# Substitutions in a minibinder against a BolA/IbaG protein

A tyrosine on a helix marked the binding site of the target, a BolA/IbaG family iron-sulfur metabolism protein. The site also took in several basic residues and a partly hydrophobic strand.

Target sequence: MNQEELQAFLSEKLPDCSIRVSSPDGYHFEAEVVGERFEGMNRVKRQQTVYAVVSHLLADNTVHALSLKVRTPGEL

Starting 84-residue minibinder: MKMKRLEVIFQADGDQIRFEIEFDSSGKAKLKIYDNDGNLLASNSDESLSDALQFVLDFFEEVTKDPNEKVKITISLSDVDEDQ

Co-folded model of the target and the binder:
Amino acid sequence: MNQEELQAFLSEKLPDCSIRVSSPDGYHFEAEVVGERFEGMNRVKRQQTVYAVVSHLLADNTVHALSLKVRTPGEL
Amino acid sequence: MKMKRLEVIFQADGDQIRFEIEFDSSGKAKLKIYDNDGNLLASNSDESLSDALQFVLDFFEEVTKDPNEKVKITISLSDVDEDQ
Repeated sequence: MNQEELQAFLSEKLPDCSIRVSSPDGYHFEAEVVGERFEGMNRVKRQQTVYAVVSHLLADNTVHALSLKVRTPGEL
Repeated sequence: MKMKRLEVIFQADGDQIRFEIEFDSSGKAKLKIYDNDGNLLASNSDESLSDALQFVLDFFEEVTKDPNEKVKITISLSDVDEDQ
């Protein structure tokens, strides 16, 4: 799975969020997820919430590694 | 087999993420990430120890950005035995 495919998948599963995926080496991925749904949510919970959406892909190595930046619009 | 396990637990309120890095003296590592209930969120078997630690460091930086949020971090190191 490449960065465009992962970005489309995350956008489909999190339709109220703005998603940007990058992978300069094509092997380690970074996703920025911005959404109002994270207001009032601690940063550990934000990570859980997004990882749970893609856990199958990470567990079976469809995506090798994914780091998450999960923000609210007001934190930009 | 002389494997070690590094466990790093991040807790904020009732929410938890647990990293498990198993590695040997060659620097080869396996990284696993678990939620509160022990569900596997990620599994990574072809990683260097350096890259696995960098992943944990990046996570640390992200979850500690807000000085008003309290995050408890527990770090433990143990030996892994094949007949455990």

All structures and outcomes here came from prediction, and no affinity was measured. Each mutant was built on the running best, initially the starting design, and its substitutions were carried forward only where stated. Residues belong to the binder unless marked as the target's.

## 1. Mutant D51S, F59W, K65Y

On the binder's helix, D51 grazed target H28, F59 rested against target Q47, and K65 lay against target R43 and R71. Computed binding went down sharply. W59 hydrogen-bonded to target Q47 and reached target Y51, but Y65 lost target R71 and V63 lost target V44. The larger rings may have unseated the helix.

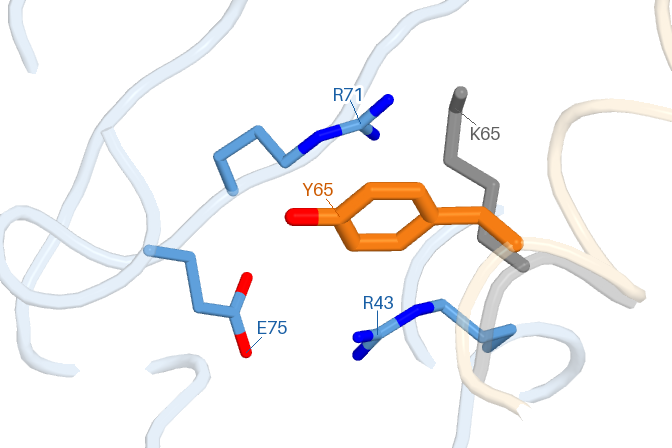
K65Y beside target R43, R71 and E75, with the old side chain gray, the new one orange and target residues blue. In every panel, a dashed line is a polar contact in that particular model; the discussion ignores those that don't recur across predictions.

## 2. Mutant N44F, E61K, E69V

N44 on strand 4 hydrogen-bonded to target H64, loop residue E69 bonded to the backbone of target R43, and helical E61 had no steady partner. Predicted binding was essentially unchanged. F44 settled against target L58, A65 and L66, a hydrophobic gain that perhaps balanced the lost hydrogen bonds.

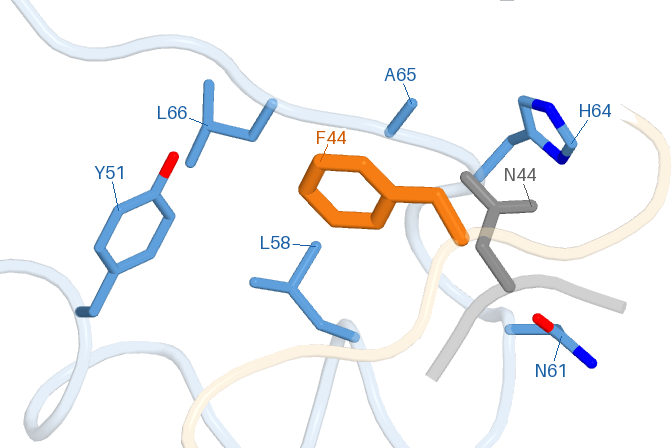
N44F among target L58, H64, A65 and L66.

## 3. Mutant D15H, S43R, E69V

D15 on strand 2 formed a salt bridge with target K45 and a hydrogen bond with target N42. S43 on strand 4 paired with the backbone of target L58, and E69 bonded to that of target R43. The modelled interaction got weaker. Binder R43 bonded to the backbone of target A59, probably too little to replace those polar links.

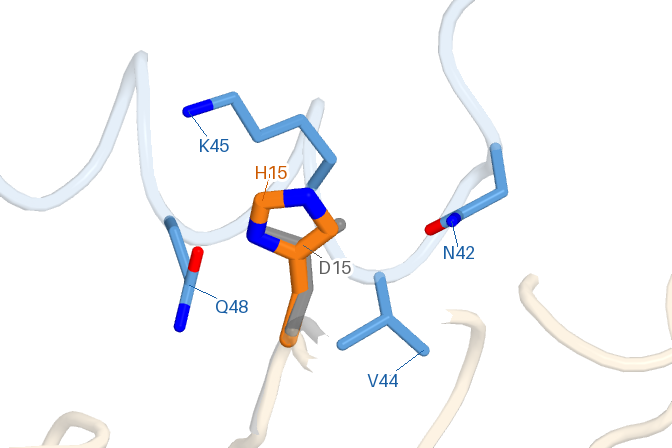
D15H near target N42 and K45.

## 4. Mutant D13S, D15A, L40H

D15 held target N42 and K45, while in the loops D13 brushed target N42 and L40 skimmed target S55 and A59. The substitutions were predicted to weaken binding. S13 gained a backbone hydrogen bond to target N42 as A12 lost its own. A15 touched target V44 and K45, but the missing salt bridge may have mattered more.

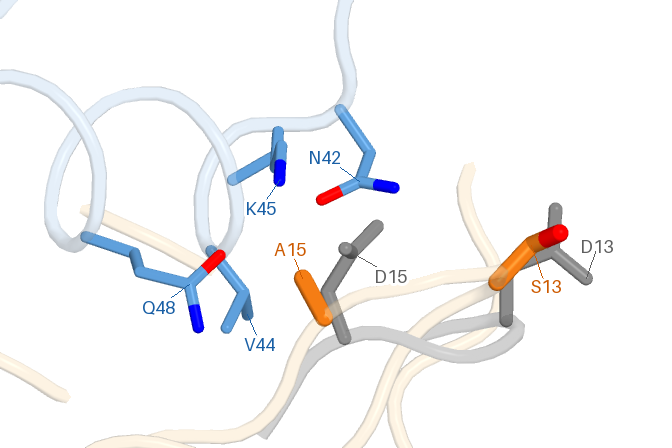
D15A and D13S beside target N42, V44 and K45.

## 5. Mutant N36T, L41H, N44Q

Loop residue N36 hydrogen-bonded to target Q48, L41 on strand 4 leaned on target Y51, and N44 bonded to target H64. Computed binding stayed about level. T36 kept its bond and H41 spanned target Y51, A52 and S55, possibly offsetting the hydrogen bonds that Q44 gave up.

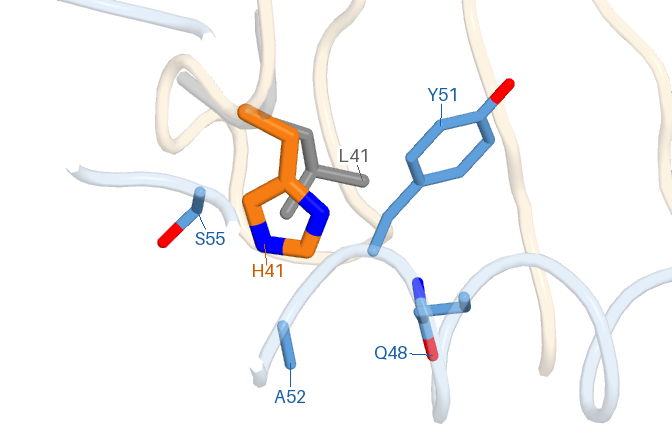
L41H facing target Y51, A52 and S55.

## 6. Mutant S43R, N44F, D51E

S43 and N44 hydrogen-bonded to target L58 and H64, respectively, and D51 just reached target H28. Computed binding went up, and this mutant became the running best. F44 covered target A65 and L66, binder R43 bonded to the backbone of target A59, and E51 remained peripheral. A phenyl ring plausibly suited that nonpolar patch, although no substitution was isolated. N44F and S43R had each appeared earlier with E69V, which may have masked a benefit.

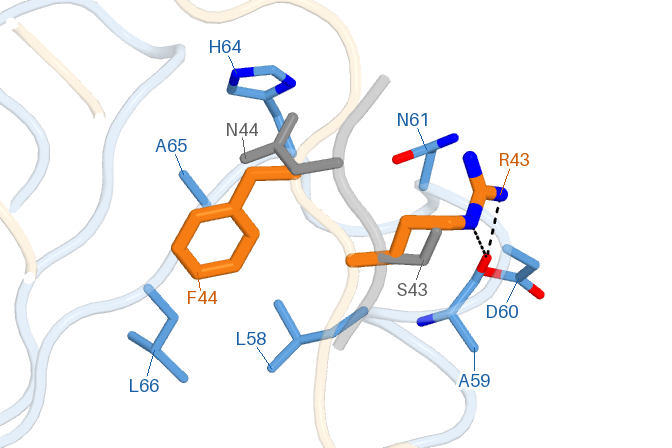
N44F and S43R with target L58, A59, H64, A65 and L66.

## 7. Mutant A12I, L40T, L41W

A12 on strand 1 made a backbone hydrogen bond to target N42, L40 grazed target S55 and A59, and L41 contacted target Y51 and A52. The combination was computed to be unfavorable. I12 lost the bond, T40 had no steady contact, and W41 exchanged target A52 for Q48. Added bulk may have disturbed a close fit.

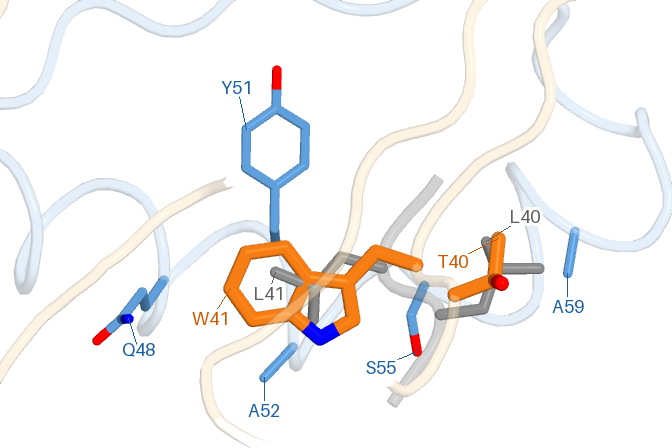
L41W and L40T along target Q48, Y51, A52 and A59.

## 8. Mutant Q16R, I17N, A42V

On strand 2, Q16 bonded through its backbone to target Q48, and I17 nestled against target V44 and Q48. A42 on strand 4 touched target L58. Predicted binding fell. R16 kept the backbone bond, V42 added target Y51, and N17 hydrogen-bonded to target Q47 and Q48. Those new bonds may not have repaid the cost of stripping water from an amide.

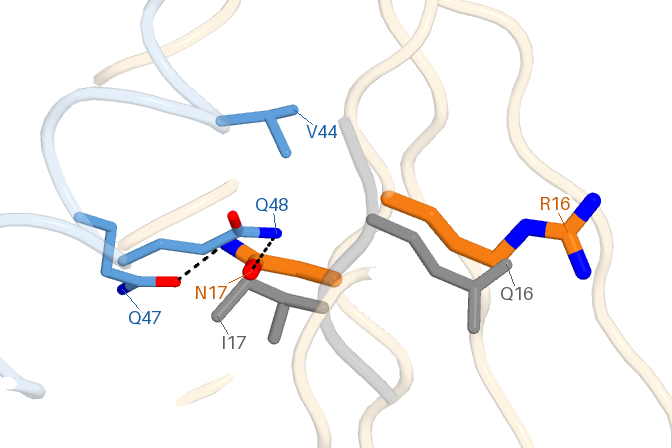
I17N and Q16R near target V44, Q47 and Q48.

## 9. Mutant L41V, F44L, E69F

L41 covered target Y51 and A52, F44 covered target A65 and L66, and E69 bonded to the backbone of target R43. The modelled interaction got much weaker. V41 lost target A52, L44 lost target L66, and F69 touched target M41 and N42 without the bond. Thinner packing along strand 4 probably contributed.

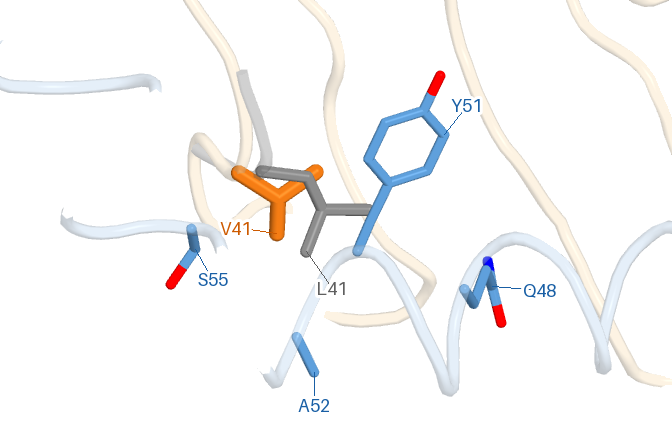
L41V opposite target Y51 and A52.

## 10. Mutant E47S, K65D, D66Y

Loop residue E47 hydrogen-bonded to target H28 and H64, K65 lay along target R43 and R71, and D66, just past the helix, brushed target R43. Computed binding went down. Y66 bonded to target R71, but S47 lost both histidine bonds and D65 made no steady contact. Removing a like-charge pairing apparently did not compensate for the shorter reach.

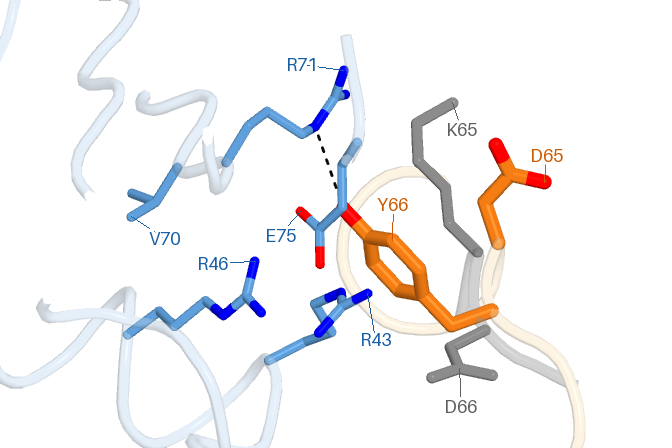
D66Y and K65D near target R43 and R71.

## 11. Mutant F10L, I17F, L41R

F10 on strand 1 grazed target V44, I17 met target V44 and Q48, and L41 met target Y51 and A52. This set was predicted to weaken binding greatly. F17 left target V44 for Q47 and Y51, while R41 left target Y51 and hydrogen-bonded to target S55. Disrupted nonpolar packing on the target helix was a likely cause.

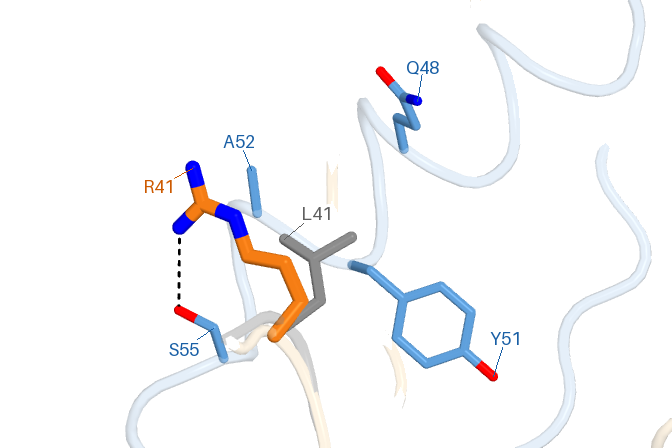
L41R beside target Y51, A52 and S55.

## 12. Mutant Q16K, Y34F, E47K

Q16 bonded to target Q48, E47 bonded to target H28 and H64, and Y34 on strand 3 had no steady partner. Computed binding dropped steeply. K16 kept its backbone bond, whereas K47 lost both histidine bonds. That loss and extra positive charge near a basic site may have contributed, though the contacts hardly explained so large a drop.

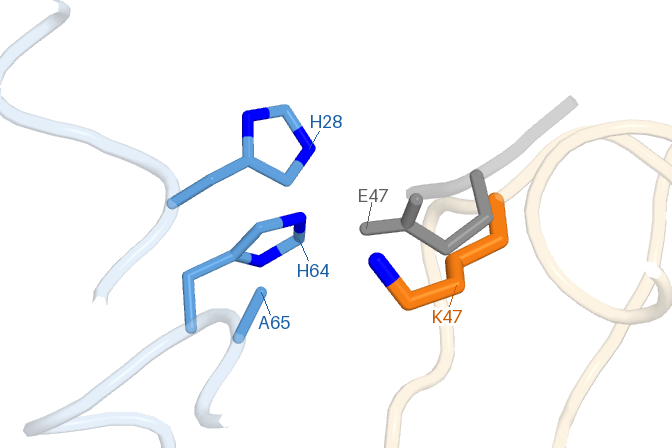
E47K with target H28, H64 and A65.

## 13. Mutant D15Y, D46F, D79M

D15 engaged target N42 and K45, D46 on strand 4 skimmed target Y27 and H64, and D79 on strand 5 lacked a steady contact. The modelled interaction got stronger, making this the running best. F46 lay against target H28 and A65, Y15 rested on target K45, and M79 stayed clear. Extending the aromatic surface beside F44 may have outweighed losing the D15 salt bridge and the E47 hydrogen bonds, but the individual effects were not separated.

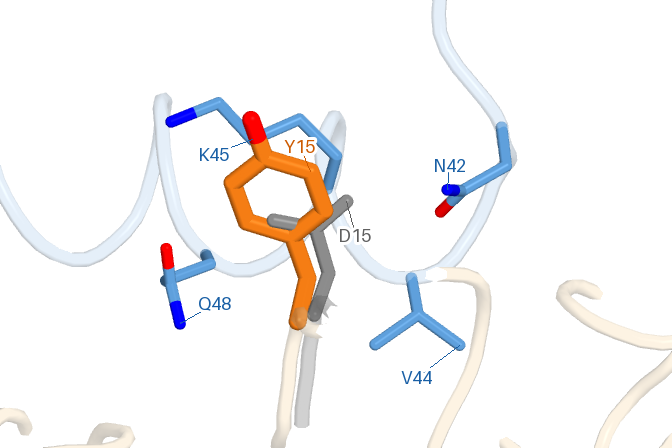
D15Y next to target N42 and K45.

## 14. Mutant A29V, L40Q, E47K

L40 now touched target A59, while neither E47 nor A29 on strand 3 had a steady partner. Predicted binding hardly moved. Q40 only brushed target S55 and A59, and V29 and K47 made no steady contact. E47K was presumably tolerated here because, unlike in mutant 12, it had no histidine bonds to break.

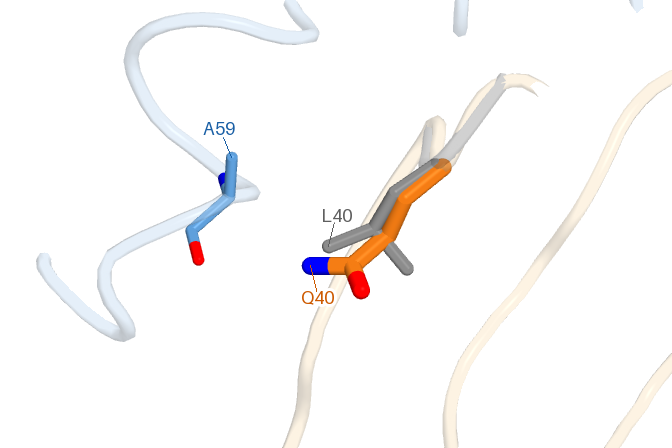
L40Q near target A59.

## 15. Mutant L40F, L41R, E62Q

L40 touched target A59, and L41 touched target Y51 and A52. Helical E62 contacted target K69, bonded to the backbone of target V70 and formed a salt bridge with target R71. The mutant was computed to be strongly unfavorable. F40 kept its contact, R41 again lost target Y51, and neutral Q62 bonded to the backbone of target L68 without the salt bridge. Either loss could have been responsible.

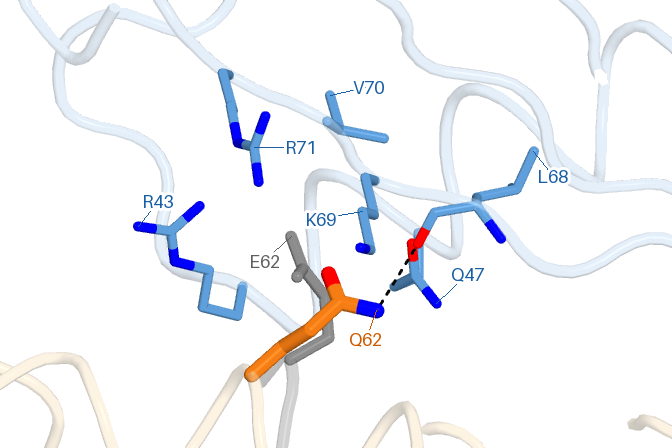
E62Q beside target L68, K69, V70 and R71.

## 16. Mutant R43L, E62W, V63W

Binder R43 paired with the backbone of target L58, E62 held target V70 and R71, and helical V63 fitted against target R43 and V44. A large fall in computed binding followed. L43 preserved the pairing, but W62 spread over target R43, Q47, K69 and V70 with no salt bridge, and W63 only grazed target R43. Lost charge and crowding were plausible causes.

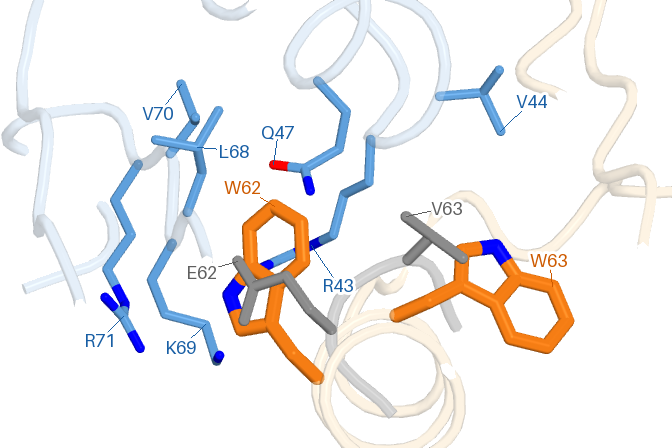
E62W and V63W among target R43, V44, K69 and R71.

## 17. Mutant I17N, E51H, K65Y

I17 touched target Q48, E51 skimmed target H28, and K65 adjoined target R43 and R71. The modelled interaction weakened markedly. N17 bonded to the backbone of target V44, Y65 bonded to target R43 and E75, and H51 disengaged. These contacts did not explain the result, although I17N and K65Y had each accompanied a predicted loss before.

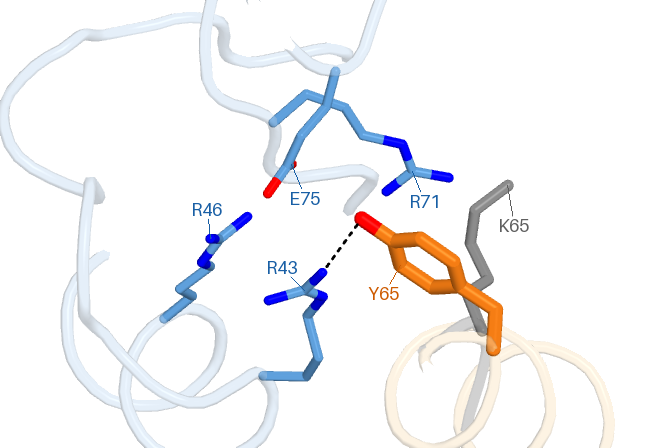
K65Y with target R43, R71 and E75.

## 18. Mutant F46W, E62R, E69L

F46 covered target H28 and A65, E62 paired with target R71, and E69 bonded to the backbone of target R43. The substitutions were predicted to weaken binding severely. W46 kept both contacts, but L69 lost its bond. R62 found a salt bridge with target E30 yet sat close to target K69, suggesting that charge repulsion added to the loss of the original pairing.

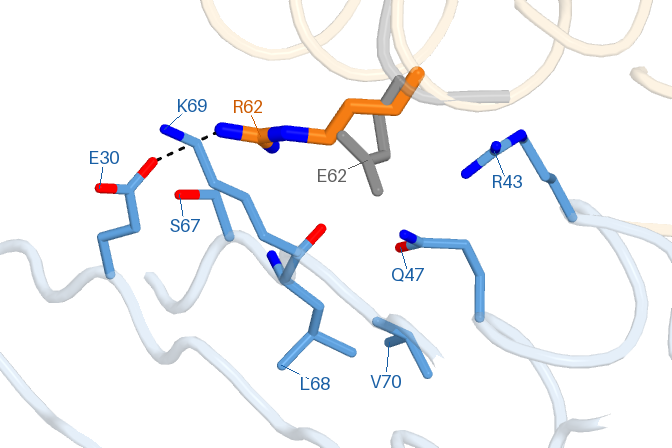
E62R near target E30, L68 and K69.

## The final design and what the predictions favored

Mutant 13 was the best overall, with stronger predicted binding than the start and a confidently modelled interface. It carried D15Y, S43R, N44F, D46F, D51E and D79M.

Final sequence: MKMKRLEVIFQADGYQIRFEIEFDSSGKAKLKIYDNDGNLLARFSFESLSEALQFVLDFFEEVTKDPNEKVKITISLSMVDEDQ

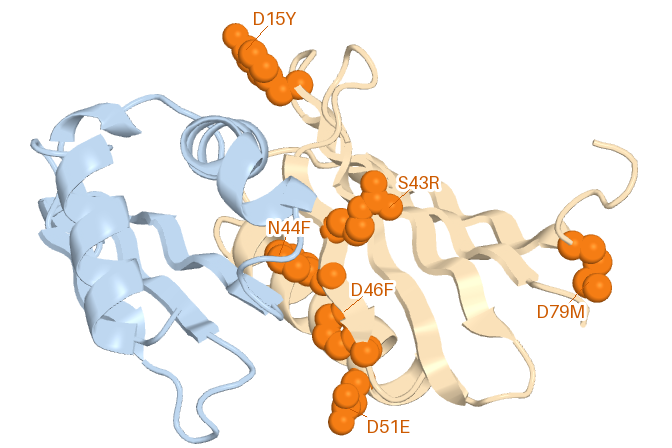
The final complex, with the target pale blue, the binder pale orange and side chains that differ from the start as orange spheres.

The predictions favored aromatic side chains at binder positions 44 and 46, over target A65, L66 and H28. Both improvements introduced one, always alongside other substitutions. Against the target helix, they favored a small A12 and aliphatic I17 and L41, the last resting on target Y51. Position 15 accommodated aspartate or tyrosine against target K45, while the backbone at position 43 paired with target L58.

Near the target's basic residues, the favored arrangement kept E62 for the salt bridge with target R71 and E69 for the backbone of target R43, with F59, V63 and K65 supplying packing. Every mutant that replaced E62 showed a large predicted loss. With the caveat that substitutions were tested in groups, the predictions also argued against arginine at 41, asparagine at 17, larger rings at 59, 63 or 65, and removing hydrogen bonds without gaining packing in return.